# Designing a minibinder against a Clan AA aspartic protease from Acidimicrobiia

The surface this binder covers is a mixed one: an exposed target strand, a short greasy helix beside it, and a scattering of arginines around both. The target is a Clan AA aspartic protease from Acidimicrobiia, and the binder is an 88-residue minibinder. Every structure and every binding result here is computed, not measured in a laboratory.

Target sequence: MEVEVRLPPSDLDRYHSEGRIIPEPVRATGIIDTAAERTCVSAAIVDRLLLEPTRREDLATASGPRQSGIYYLMLQVGWREGQPPAPIPVTAYDAEVMGAEVLVGLDVLRHGRLVLRGPEGQFELFLPPTARTDP

Starting binder sequence: LKNEYKRELSIFKNGKEIEEVNVVFGDDPEEARKGFAEVFKKAEKYGADEIEAELDSDEIGLKNLKEAIKILEEEFEKWVEKIKKRNQ

Modelled complex:
Amino acid sequence: MEVEVRLPPSDLDRYHSEGRIIPEPVRATGIIDTAAERTCVSAAIVDRLLLEPTRREDLATASGPRQSGIYYLMLQVGWREGQPPAPIPVTAYDAEVMGAEVLVGLDVLRHGRLVLRGPEGQFELFLPPTARTDP
Amino acid sequence: LKNEYKRELSIFKNGKEIEEVNVVFGDDPEEARKGFAEVFKKAEKYGADEIEAELDSDEIGLKNLKEAIKILEEEFEKWVEKIKKRNQ
């Protein structure tokens, strides 16, 4: 599925006040993983958004323990009738995501709805707008 | 008091909502299975094509939500197979 990752408003304001380049939102491929409690993003997403970690944590990897960054970011998932859903804040870590750029975990899924399409045998995550003025 | 939580599943046919079904689930996965199975039984009876499932977990925790989603996926797959047979 398609997702969009962007800087949170606080980083946008800070980057602007520091005269820094403000990266555009990043369109990315995402997968839903109901076995994952935390969402993760590829290092490429972190680099493209110029994200800075809020902290670092030691995570087990195939090549042994290593530090991962923990990032505060905005994630926009799901589309309905051309109306964009509101982005939501996510605390994500960086990791390699096989076959996608974002692994969407239960920290995001708990705020949404699944749309279960019988004929297609597929489901989509939908995050409806929470404070929209759209008609 | 049990740690239970009502979740709304909405049954749709051709873009029109037919029925909203509340499914209670918390730390008892068999209650979730029974509720989801009833939703899909109704969907089959109505000839529905879409279900929207609420996932809010703030009261039941992520472990219970993970189990409920697994059960929901299992019941969904059964319904998909029935739709495939209906369309043959």

The binder approaches with two elements. Its strand 3 (residues 49 to 54) lies along target strand Arg113 to Arg117, joined to it by backbone hydrogen bonds. Its helix 2 lays a row of side chains, from Leu62 to Ile83, over target residues Thr34, Leu106, Arg110, Leu116 and Gly121. Each variant below changes three binder residues at once. Changes that improve the prediction are kept and become part of the parent sequence; the rest are dropped.

## 1. Asp49Glu/Leu62Glu/Trp79Leu

In the binder's strand 3, Asp49 makes a backbone hydrogen bond with target Gly118 and packs against Pro119. On helix 2, Leu62 sits on Leu106 and Arg110, while Trp79 covers Gly118.

For this variant, the interface with the target is predicted to bind far worse, so the parent sequence stays. The model settles on no reliable pose, leaving the new contacts unreadable. One likely factor is Leu62Glu, which puts a charge where a greasy side chain met Leu106.

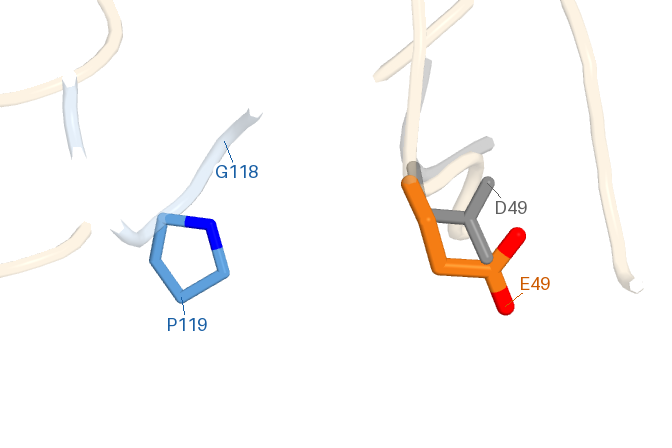
Close-up of Asp49Glu, with the old side chain in gray, the new one in orange and target residues Gly118 and Pro119 in blue. Each close-up shows one of several predicted models, with close polar atoms joined by dashes; only those that persist from model to model count as bonds in the text.

## 2. Glu50Gln/Asp58Ser/Leu72Arg

Glu50, on strand 3, packs on target Val115 and forms a salt bridge with Arg117. Asp58, in the loop that follows, only grazes Arg110. Leu72, mid-helix 2, rests on Leu116.

So here's the deal with this variant: it is predicted to bind the target much worse, and none of it is kept. Again no dependable pose emerges. Glutamine cannot keep the salt bridge to Arg117, and arginine is a poor replacement for leucine against Leu116; either may contribute.

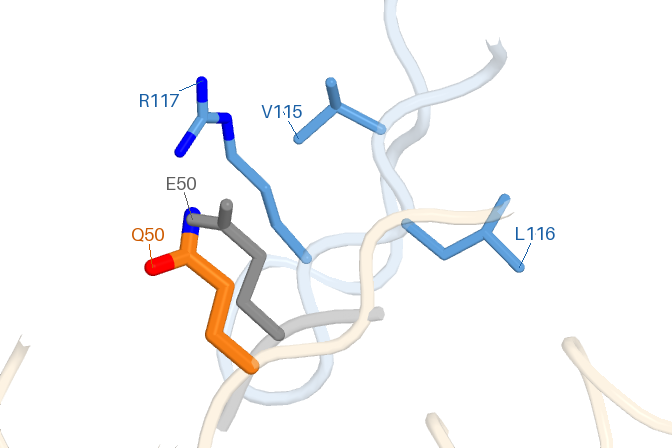
Close-up of Glu50Gln, laid onto the earlier design's pose, with target residues Val115, Leu116 and Arg117.

## 3. Ala32Leu/Leu62Pro/Leu72Phe

Ala32, on the binder's helix 1, has no steady contact with the target. Leu62 packs on target Leu106 and Arg110, and Leu72 on Leu116.

Relative to the parent sequence, predicted binding deteriorates badly, and the changes are discarded. The pose is too uncertain to show what the new side chains do. Proline within a helix is a plausible culprit, since it tends to disrupt helices, but the three changes cannot be separated.

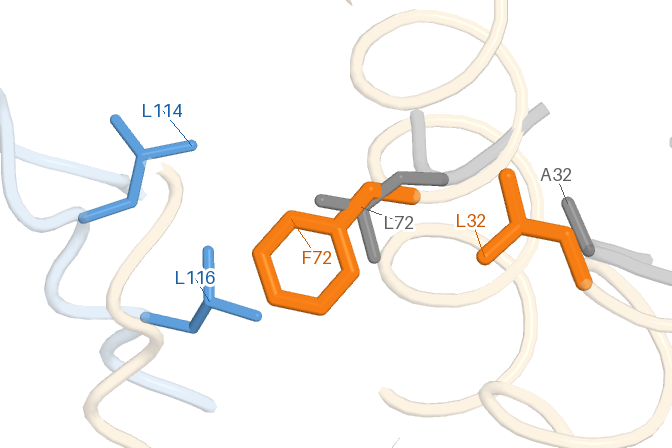
Close-up of Leu72Phe and Ala32Leu, with target residues Leu114 and Leu116.

## 4. Asp49Ile/Leu62Ser/Phe76Gln

Asp49 has its backbone bond with target Gly118 and its contact with Pro119; Leu62 covers Leu106 and Arg110. Phe76, on helix 2, has the broadest reach of the three, touching Leu116, Arg117, Gly121 and Gln122.

In comparison to the parent sequence, the binder carrying these changes shows a predicted loss of affinity for the target, and the parent is retained. No trustworthy pose comes with it. Two greasy side chains become polar here, which probably weakens the packing on Leu106 and Leu116.

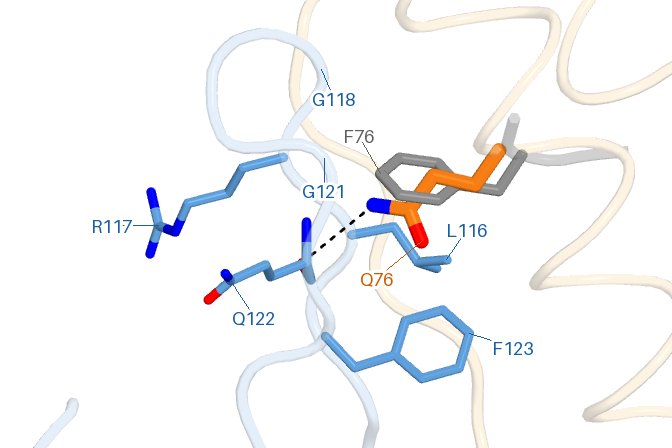
Close-up of Phe76Gln, with target residues Leu116, Arg117, Gly118, Gly121, Gln122 and Phe123.

## 5. Glu52Met/Ile69Val/Val80Phe

Glu52, on strand 3, forms salt bridges with target Arg80 and Arg113 and packs on Val115. On helix 2, Ile69 touches Thr34 and Val80 touches Gly121.

In simulations of the complex, this variant is predicted to bind about as favorably as the parent sequence, which therefore stays unchanged. Met52 still packs on Arg113 and Val115 but has no salt bridges. Val69 keeps Thr34, and Phe80 spreads onto Pro119 and Glu120 as well as Gly121. Perhaps the added aromatic contact offsets the lost charge pairing.

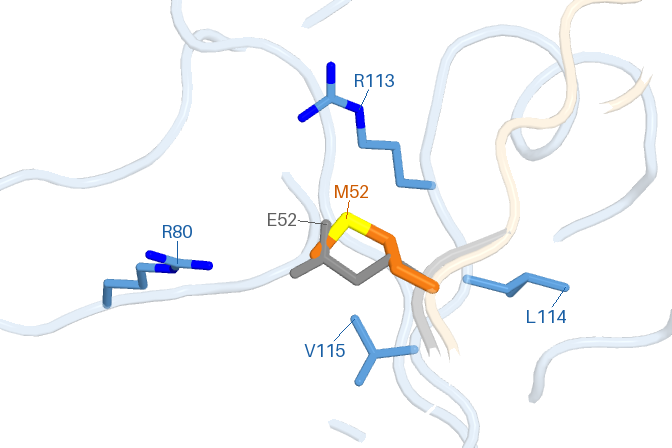
Close-up of Glu52Met, with target residues Arg80, Arg113, Leu114 and Val115.

## 6. Phe40Leu/Ile51Lys/Lys66Arg

Phe40, on helix 1, packs on target Leu116. Ile51, on strand 3, packs there too and shares a backbone hydrogen bond with it. Lys66, on helix 2, lies over Ala35 and Leu106.

Phe40Leu/Ile51Lys/Lys66Arg: a much worse binder, by prediction, and not carried forward. The pose is unreliable. Ile51Lys is a reasonable suspect, because it places a charge against greasy Leu116.

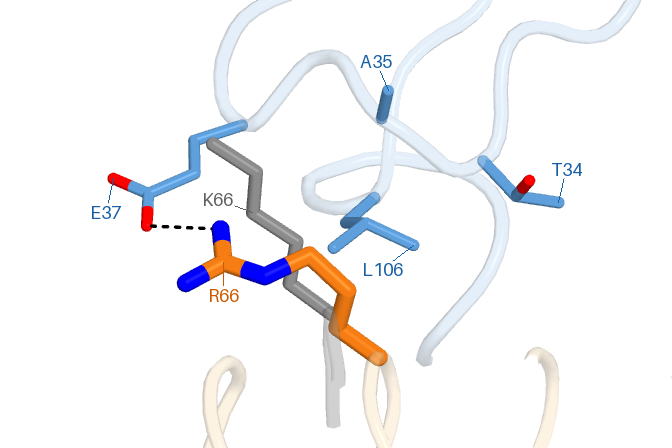
Close-up of Lys66Arg, with target residues Thr34, Ala35, Glu37 and Leu106.

## 7. Glu50Tyr/Ile51Val/Asp56Asn

Glu50 packs on target Val115 and pairs with Arg117. Ile51 packs on Leu116 and bonds to it through the backbone, as loop residue Asp56 does with Arg110.

For this variant, the interface with the target is predicted to bind better, so all three changes join the parent sequence. Tyr50 packs on both Val115 and Arg117, and the backbone bonds at 51 and 56 persist. Nearby, Phe76 gains Gly118, while Trp79 and Ile83 gain Pro119; Asp49 loses its steady contacts. Tyrosine's aromatic ring may make up for the missing salt bridge.

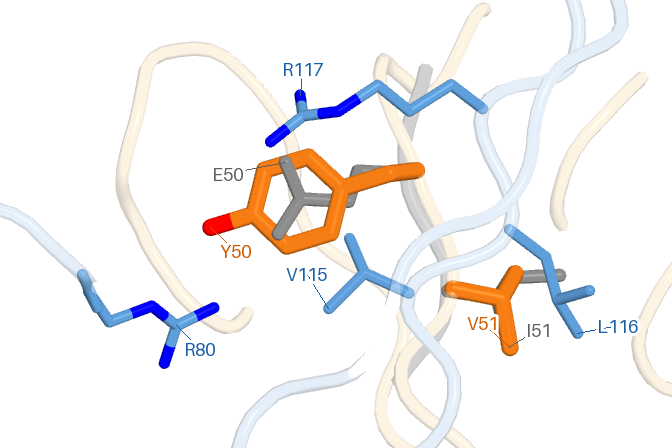
Close-up of Glu50Tyr and Ile51Val, with target residues Arg80, Val115, Leu116 and Arg117.

## 8. Lys66Trp/Glu73Leu/Phe76Val

All three sit on helix 2. The side chain of Lys66 hydrogen-bonds to the backbone of target Ala35 and packs on Leu106. Glu73 hydrogen-bonds to Thr34. Phe76 spans Leu116 to Gln122.

So here's the deal with this variant: it is predicted to bind the target far worse, and the parent sequence stands. With no settled pose, the new contacts are unknown. Two polar partners disappear and a large ring shrinks, any of which could hurt.

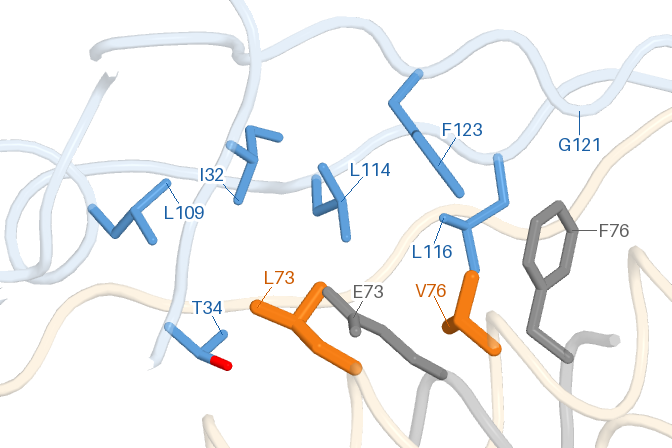
Close-up of Phe76Val and Glu73Leu, with target residues Ile32, Thr34, Leu109, Leu114, Leu116, Gly121 and Phe123.

## 9. Glu8Tyr/Asp49Ala/Asn56Leu

Glu8, on the binder's strand 1, grazes target Arg113. Asp49 now only brushes the stretch from Leu116 to Glu120. Asn56 bonds to Arg110 through the backbone.

Relative to the parent sequence, predicted binding deteriorates, and the changes are dropped. Tyr8 has no steady contact, Ala49 brushes the same stretch, and Leu56 keeps its backbone bond. Glu52 loses its salt bridge with Arg80. Removing two negative charges near an arginine-rich surface may be part of the cost.

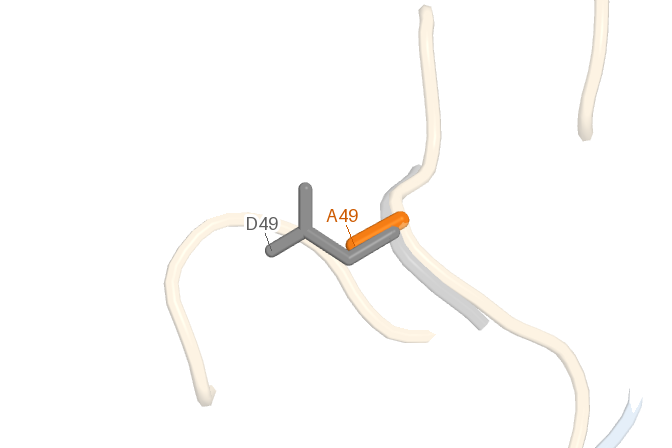
Close-up of Asp49Ala, with no target residue close enough to be drawn.

## 10. Glu52Asp/Ala53Glu/Lys66Glu

Glu52 pairs with target Arg80 and Arg113 and packs on Val115. Ala53 bonds to Leu114 through the backbone. Lys66 reaches the backbone of Ala35 and packs on Leu106.

In comparison to the parent sequence, the binder carrying these changes shows a predicted loss of affinity for the target; the parent is kept. Asp52 holds only Arg113, and Glu53 keeps its backbone bond. Glu66 still packs on Ala35 and Leu106 but sits close to Glu37, where like charges probably repel. Glu73 also loses Thr34.

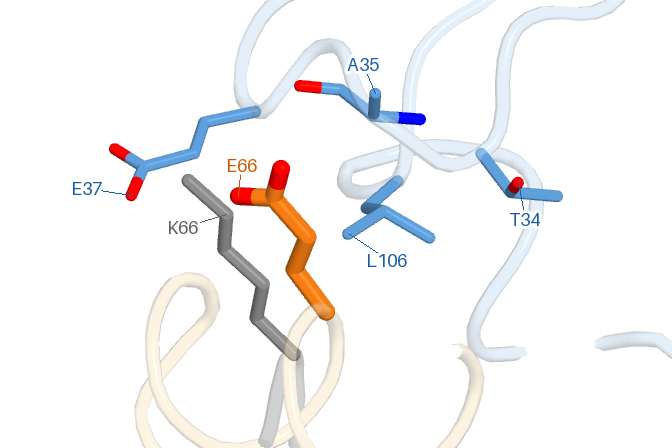
Close-up of Lys66Glu, with target residues Thr34, Ala35, Glu37 and Leu106.

## 11. Ser10Glu/Ala53Val/Gly61Pro

Ser10, on strand 1, and Gly61, in the loop before helix 2, have no steady target contact. Ala53 makes its backbone bond with target Leu114.

In simulations of the complex, this variant is predicted to bind more favorably than the parent sequence, and it becomes the new parent. Val53 keeps the backbone bond and now packs on Leu114, a sensible match of greasy side chains. Glu10 and Pro61 still lack steady contacts. Ser57 gains hydrogen bonds to Arg110, while Phe40 loses its firm hold on Leu116.

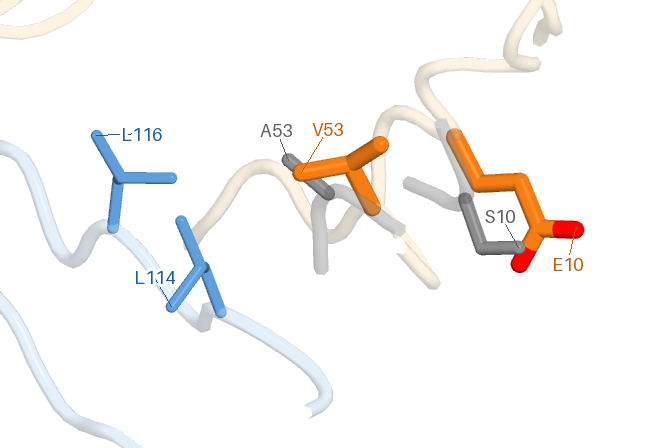
Close-up of Ala53Val and Ser10Glu, with target residues Leu114 and Leu116.

## 12. Phe40Gln/Lys66Tyr/Leu72Phe

Phe40 now only skims target Leu116. Lys66 packs on Leu106 and forms a salt bridge with Glu37, and Leu72 packs on Leu116.

Phe40Gln/Lys66Tyr/Leu72Phe: a far worse binder, by prediction, so the parent sequence remains. The pose cannot be trusted. Tyrosine at 66 has no positive charge to offer Glu37, which may account for some of the loss.

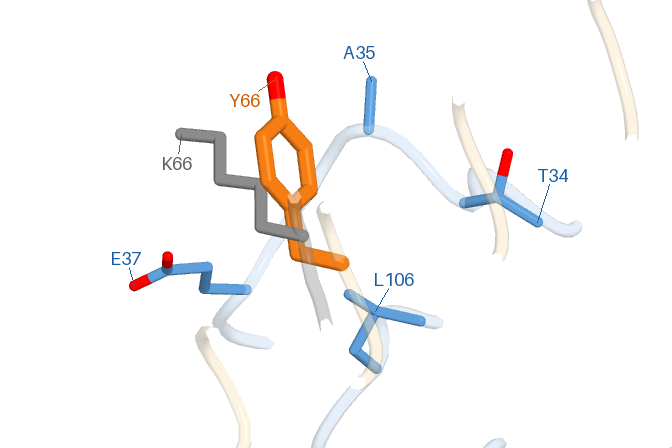
Close-up of Lys66Tyr, with target residues Thr34, Ala35, Glu37 and Leu106.

## 13. Glu52Ala/Glu54Ile/Ile69Leu

Glu52 forms a salt bridge with target Arg113 and packs on Val115. Glu54, at the end of strand 3, also packs on Arg113, and Ile69 on Thr34.

For this variant, the interface with the target is predicted to bind better, and the parent sequence takes on all three changes. Ala52 merely skims the target strand, but Ile54 packs on both Arg113 and Pro129, and Leu69 keeps Thr34. Asp49 regains its backbone bond with Gly118. The new greasy contact with Pro129 may outweigh the lost salt bridge.

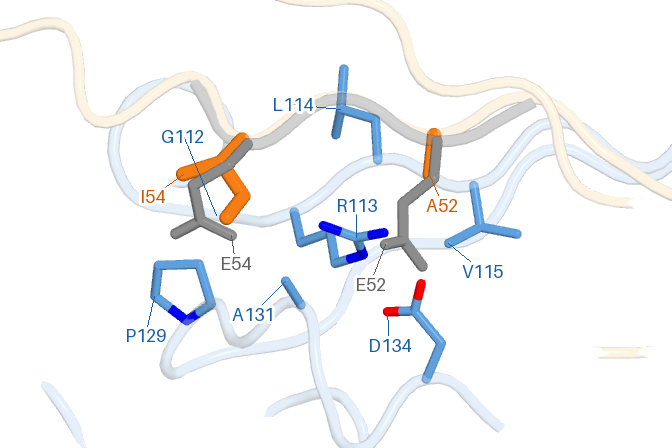
Close-up of Glu52Ala and Glu54Ile, with target residues Gly112, Arg113, Leu114, Val115, Pro129, Ala131 and Asp134.

## 14. Tyr50Ser/Val53Ala/Phe76Leu

Tyr50 packs on target Val115 and Arg117. Val53 packs on Leu114 and bonds to its backbone. Phe76 covers Leu116, Arg117, Gly118, Gly121 and Gln122.

So here's the deal with this variant: it is predicted to bind the target worse, and the parent sequence is unchanged. Ser50 touches Pro135 instead, Ala53 keeps only the backbone bond, and Leu76 reaches just Leu116, Gly121 and Phe123. All three side chains shrink, which likely costs packing.

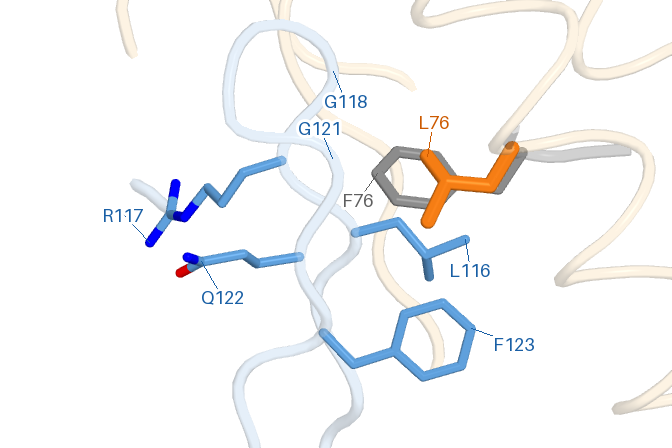
Close-up of Phe76Leu, with target residues Leu116, Arg117, Gly118, Gly121, Gln122 and Phe123.

## 15. Asp49Ser/Asn56Leu/Phe76Met

Asp49 and Asn56 hold target Gly118 and Arg110 through backbone bonds. Phe76 again spans Leu116 to Gln122.

Relative to the parent sequence, predicted binding deteriorates sharply, and nothing is carried over. Both backbone bonds survive, but Met76 touches only Leu116 and Gly121. Losing the aromatic ring is a plausible part of the reason.

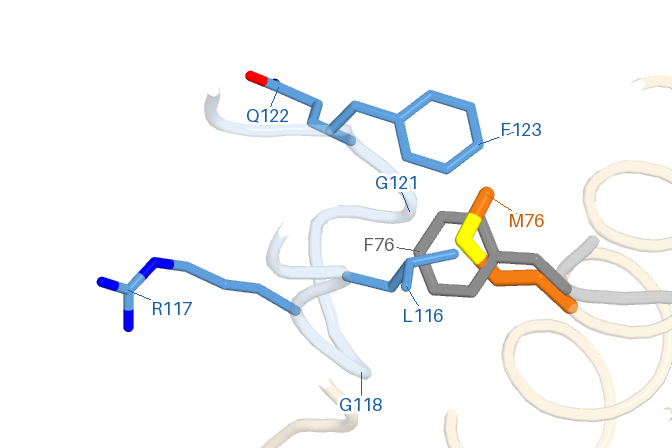
Close-up of Phe76Met, with target residues Leu116, Arg117, Gly118, Gly121, Gln122 and Phe123.

## 16. Glu10Trp/Asp49Trp/Phe76Trp

Glu10 now forms a salt bridge with target Arg113. Asp49 has its backbone bond with Gly118, and Phe76 its wide patch around Leu116.

In comparison to the parent sequence, the binder carrying three tryptophans shows a large predicted loss of affinity for the target, so the parent holds. Trp10 packs on Arg132, Trp49 adds Pro119, and Trp76 keeps every Phe76 contact and adds Phe123. Tyr50, however, leaves Val115. The lost charge pairing at Glu10 may matter, though the contacts alone don't explain so large a drop.

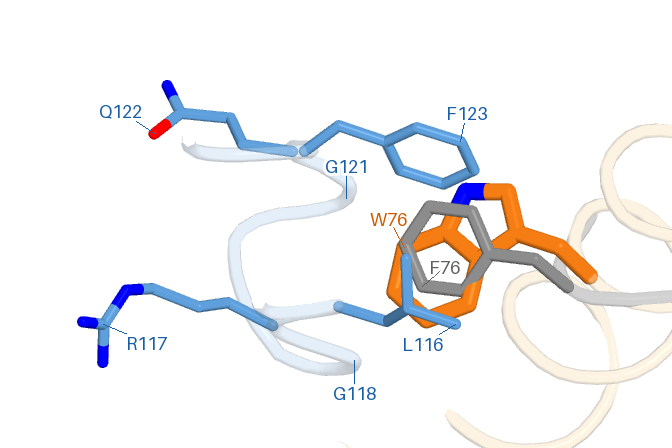
Close-up of Phe76Trp, with target residues Leu116, Arg117, Gly118, Gly121, Gln122 and Phe123.

## 17. Ser57Phe/Leu62Lys/Phe76Tyr

Loop residue Ser57 hydrogen-bonds to target Arg110 through both its backbone and its side chain. Leu62 packs on Glu37 and Leu106, and Phe76 on its usual patch.

In simulations of the complex, this variant is predicted to bind far less favorably than the parent sequence, which stays in place. Phe57 packs on Leu106, Leu109 and Arg110 but loses all of those hydrogen bonds. Lys62 only skims Glu37. Tyr76 gains hydrogen bonds to the backbone of Arg117 and Gln122, yet loses Gly118. The missing bonds around Arg110 are one likely cause.

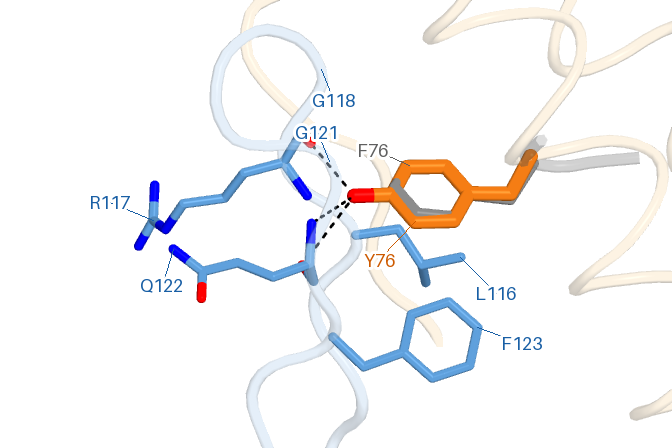
Close-up of Phe76Tyr, with target residues Leu116, Arg117, Gly118, Gly121, Gln122 and Phe123.

## 18. Val53His/Leu65Met/Glu73Arg

Val53 packs on target Leu114 and bonds to its backbone. Leu65, on helix 2, rests on Arg110. Glu73 hydrogen-bonds to Thr34 and packs on Phe123.

Val53His/Leu65Met/Glu73Arg: a far worse binder, by prediction, and the parent sequence is kept. His53 and Met65 hold the same contacts as before. Arg73 keeps Phe123 but loses Thr34, and Asp49 loses its bond with Gly118. These losses may contribute, but they look small beside the outcome.

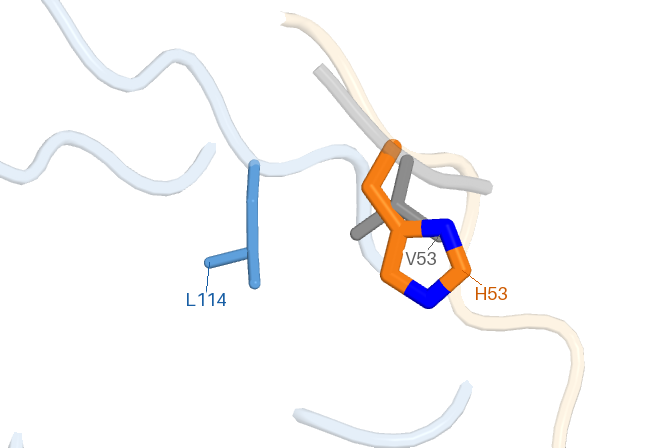
Close-up of Val53His, with target residue Leu114.

## The final design

The best design overall is the parent sequence as it stood after Glu52Ala/Glu54Ile/Ile69Leu. It carries nine changes from the start and is predicted to bind far better than the starting binder.

Final binder sequence: LKNEYKRELEIFKNGKEIEEVNVVFGDDPEEARKGFAEVFKKAEKYGADYVAVILNSDEIPLKNLKEALKILEEEFEKWVEKIKKRNQ

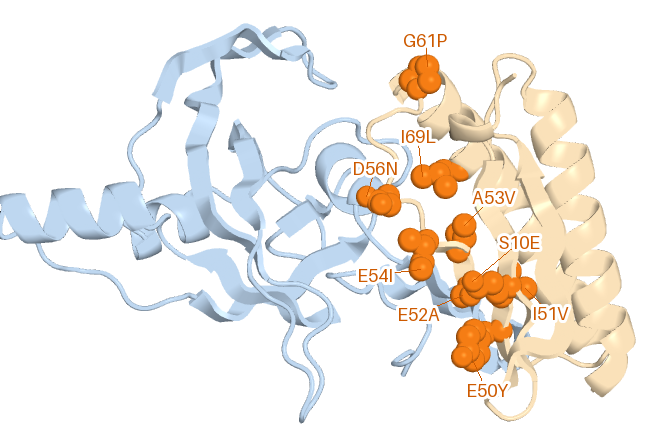
The whole final complex, target in pale blue and binder in pale orange, with the side chains that differ from the start as orange spheres.

## What this target wants from a binder

The predictions favor a strand that pairs with target residues 114 to 118 and offers mostly uncharged side chains. Tyrosine at 50 and valine at 53 suit Val115, Arg117 and Leu114; every variant that replaces either one scores worse, always alongside other changes. Isoleucine at 54 fits Arg113 and Pro129. Position 52 is more forgiving: methionine is neutral and alanine sits in an improved set, so its salt bridges seem dispensable.

On helix 2, phenylalanine at 76 is the clearest preference. Glutamine, valine, leucine, methionine, tryptophan and tyrosine all appear in weaker variants, though never alone. Leucine is likewise favored at 62 and 72, beside Leu106 and Leu116, with polar, charged or proline replacements best avoided at 62. Position 69 needs only a modest greasy side chain against Thr34.

Polar contacts matter at the edges. Lysine at 66 faces Glu37 and the backbone of Ala35; even arginine appears in a weaker set there, so positive charge alone may not suffice. Glutamate at 73 serves Thr34, and serine at 57 serves Arg110. Aspartate at 49 looks worth keeping, although its listed hydrogen bond runs through the backbone and its side chain's role remains unclear.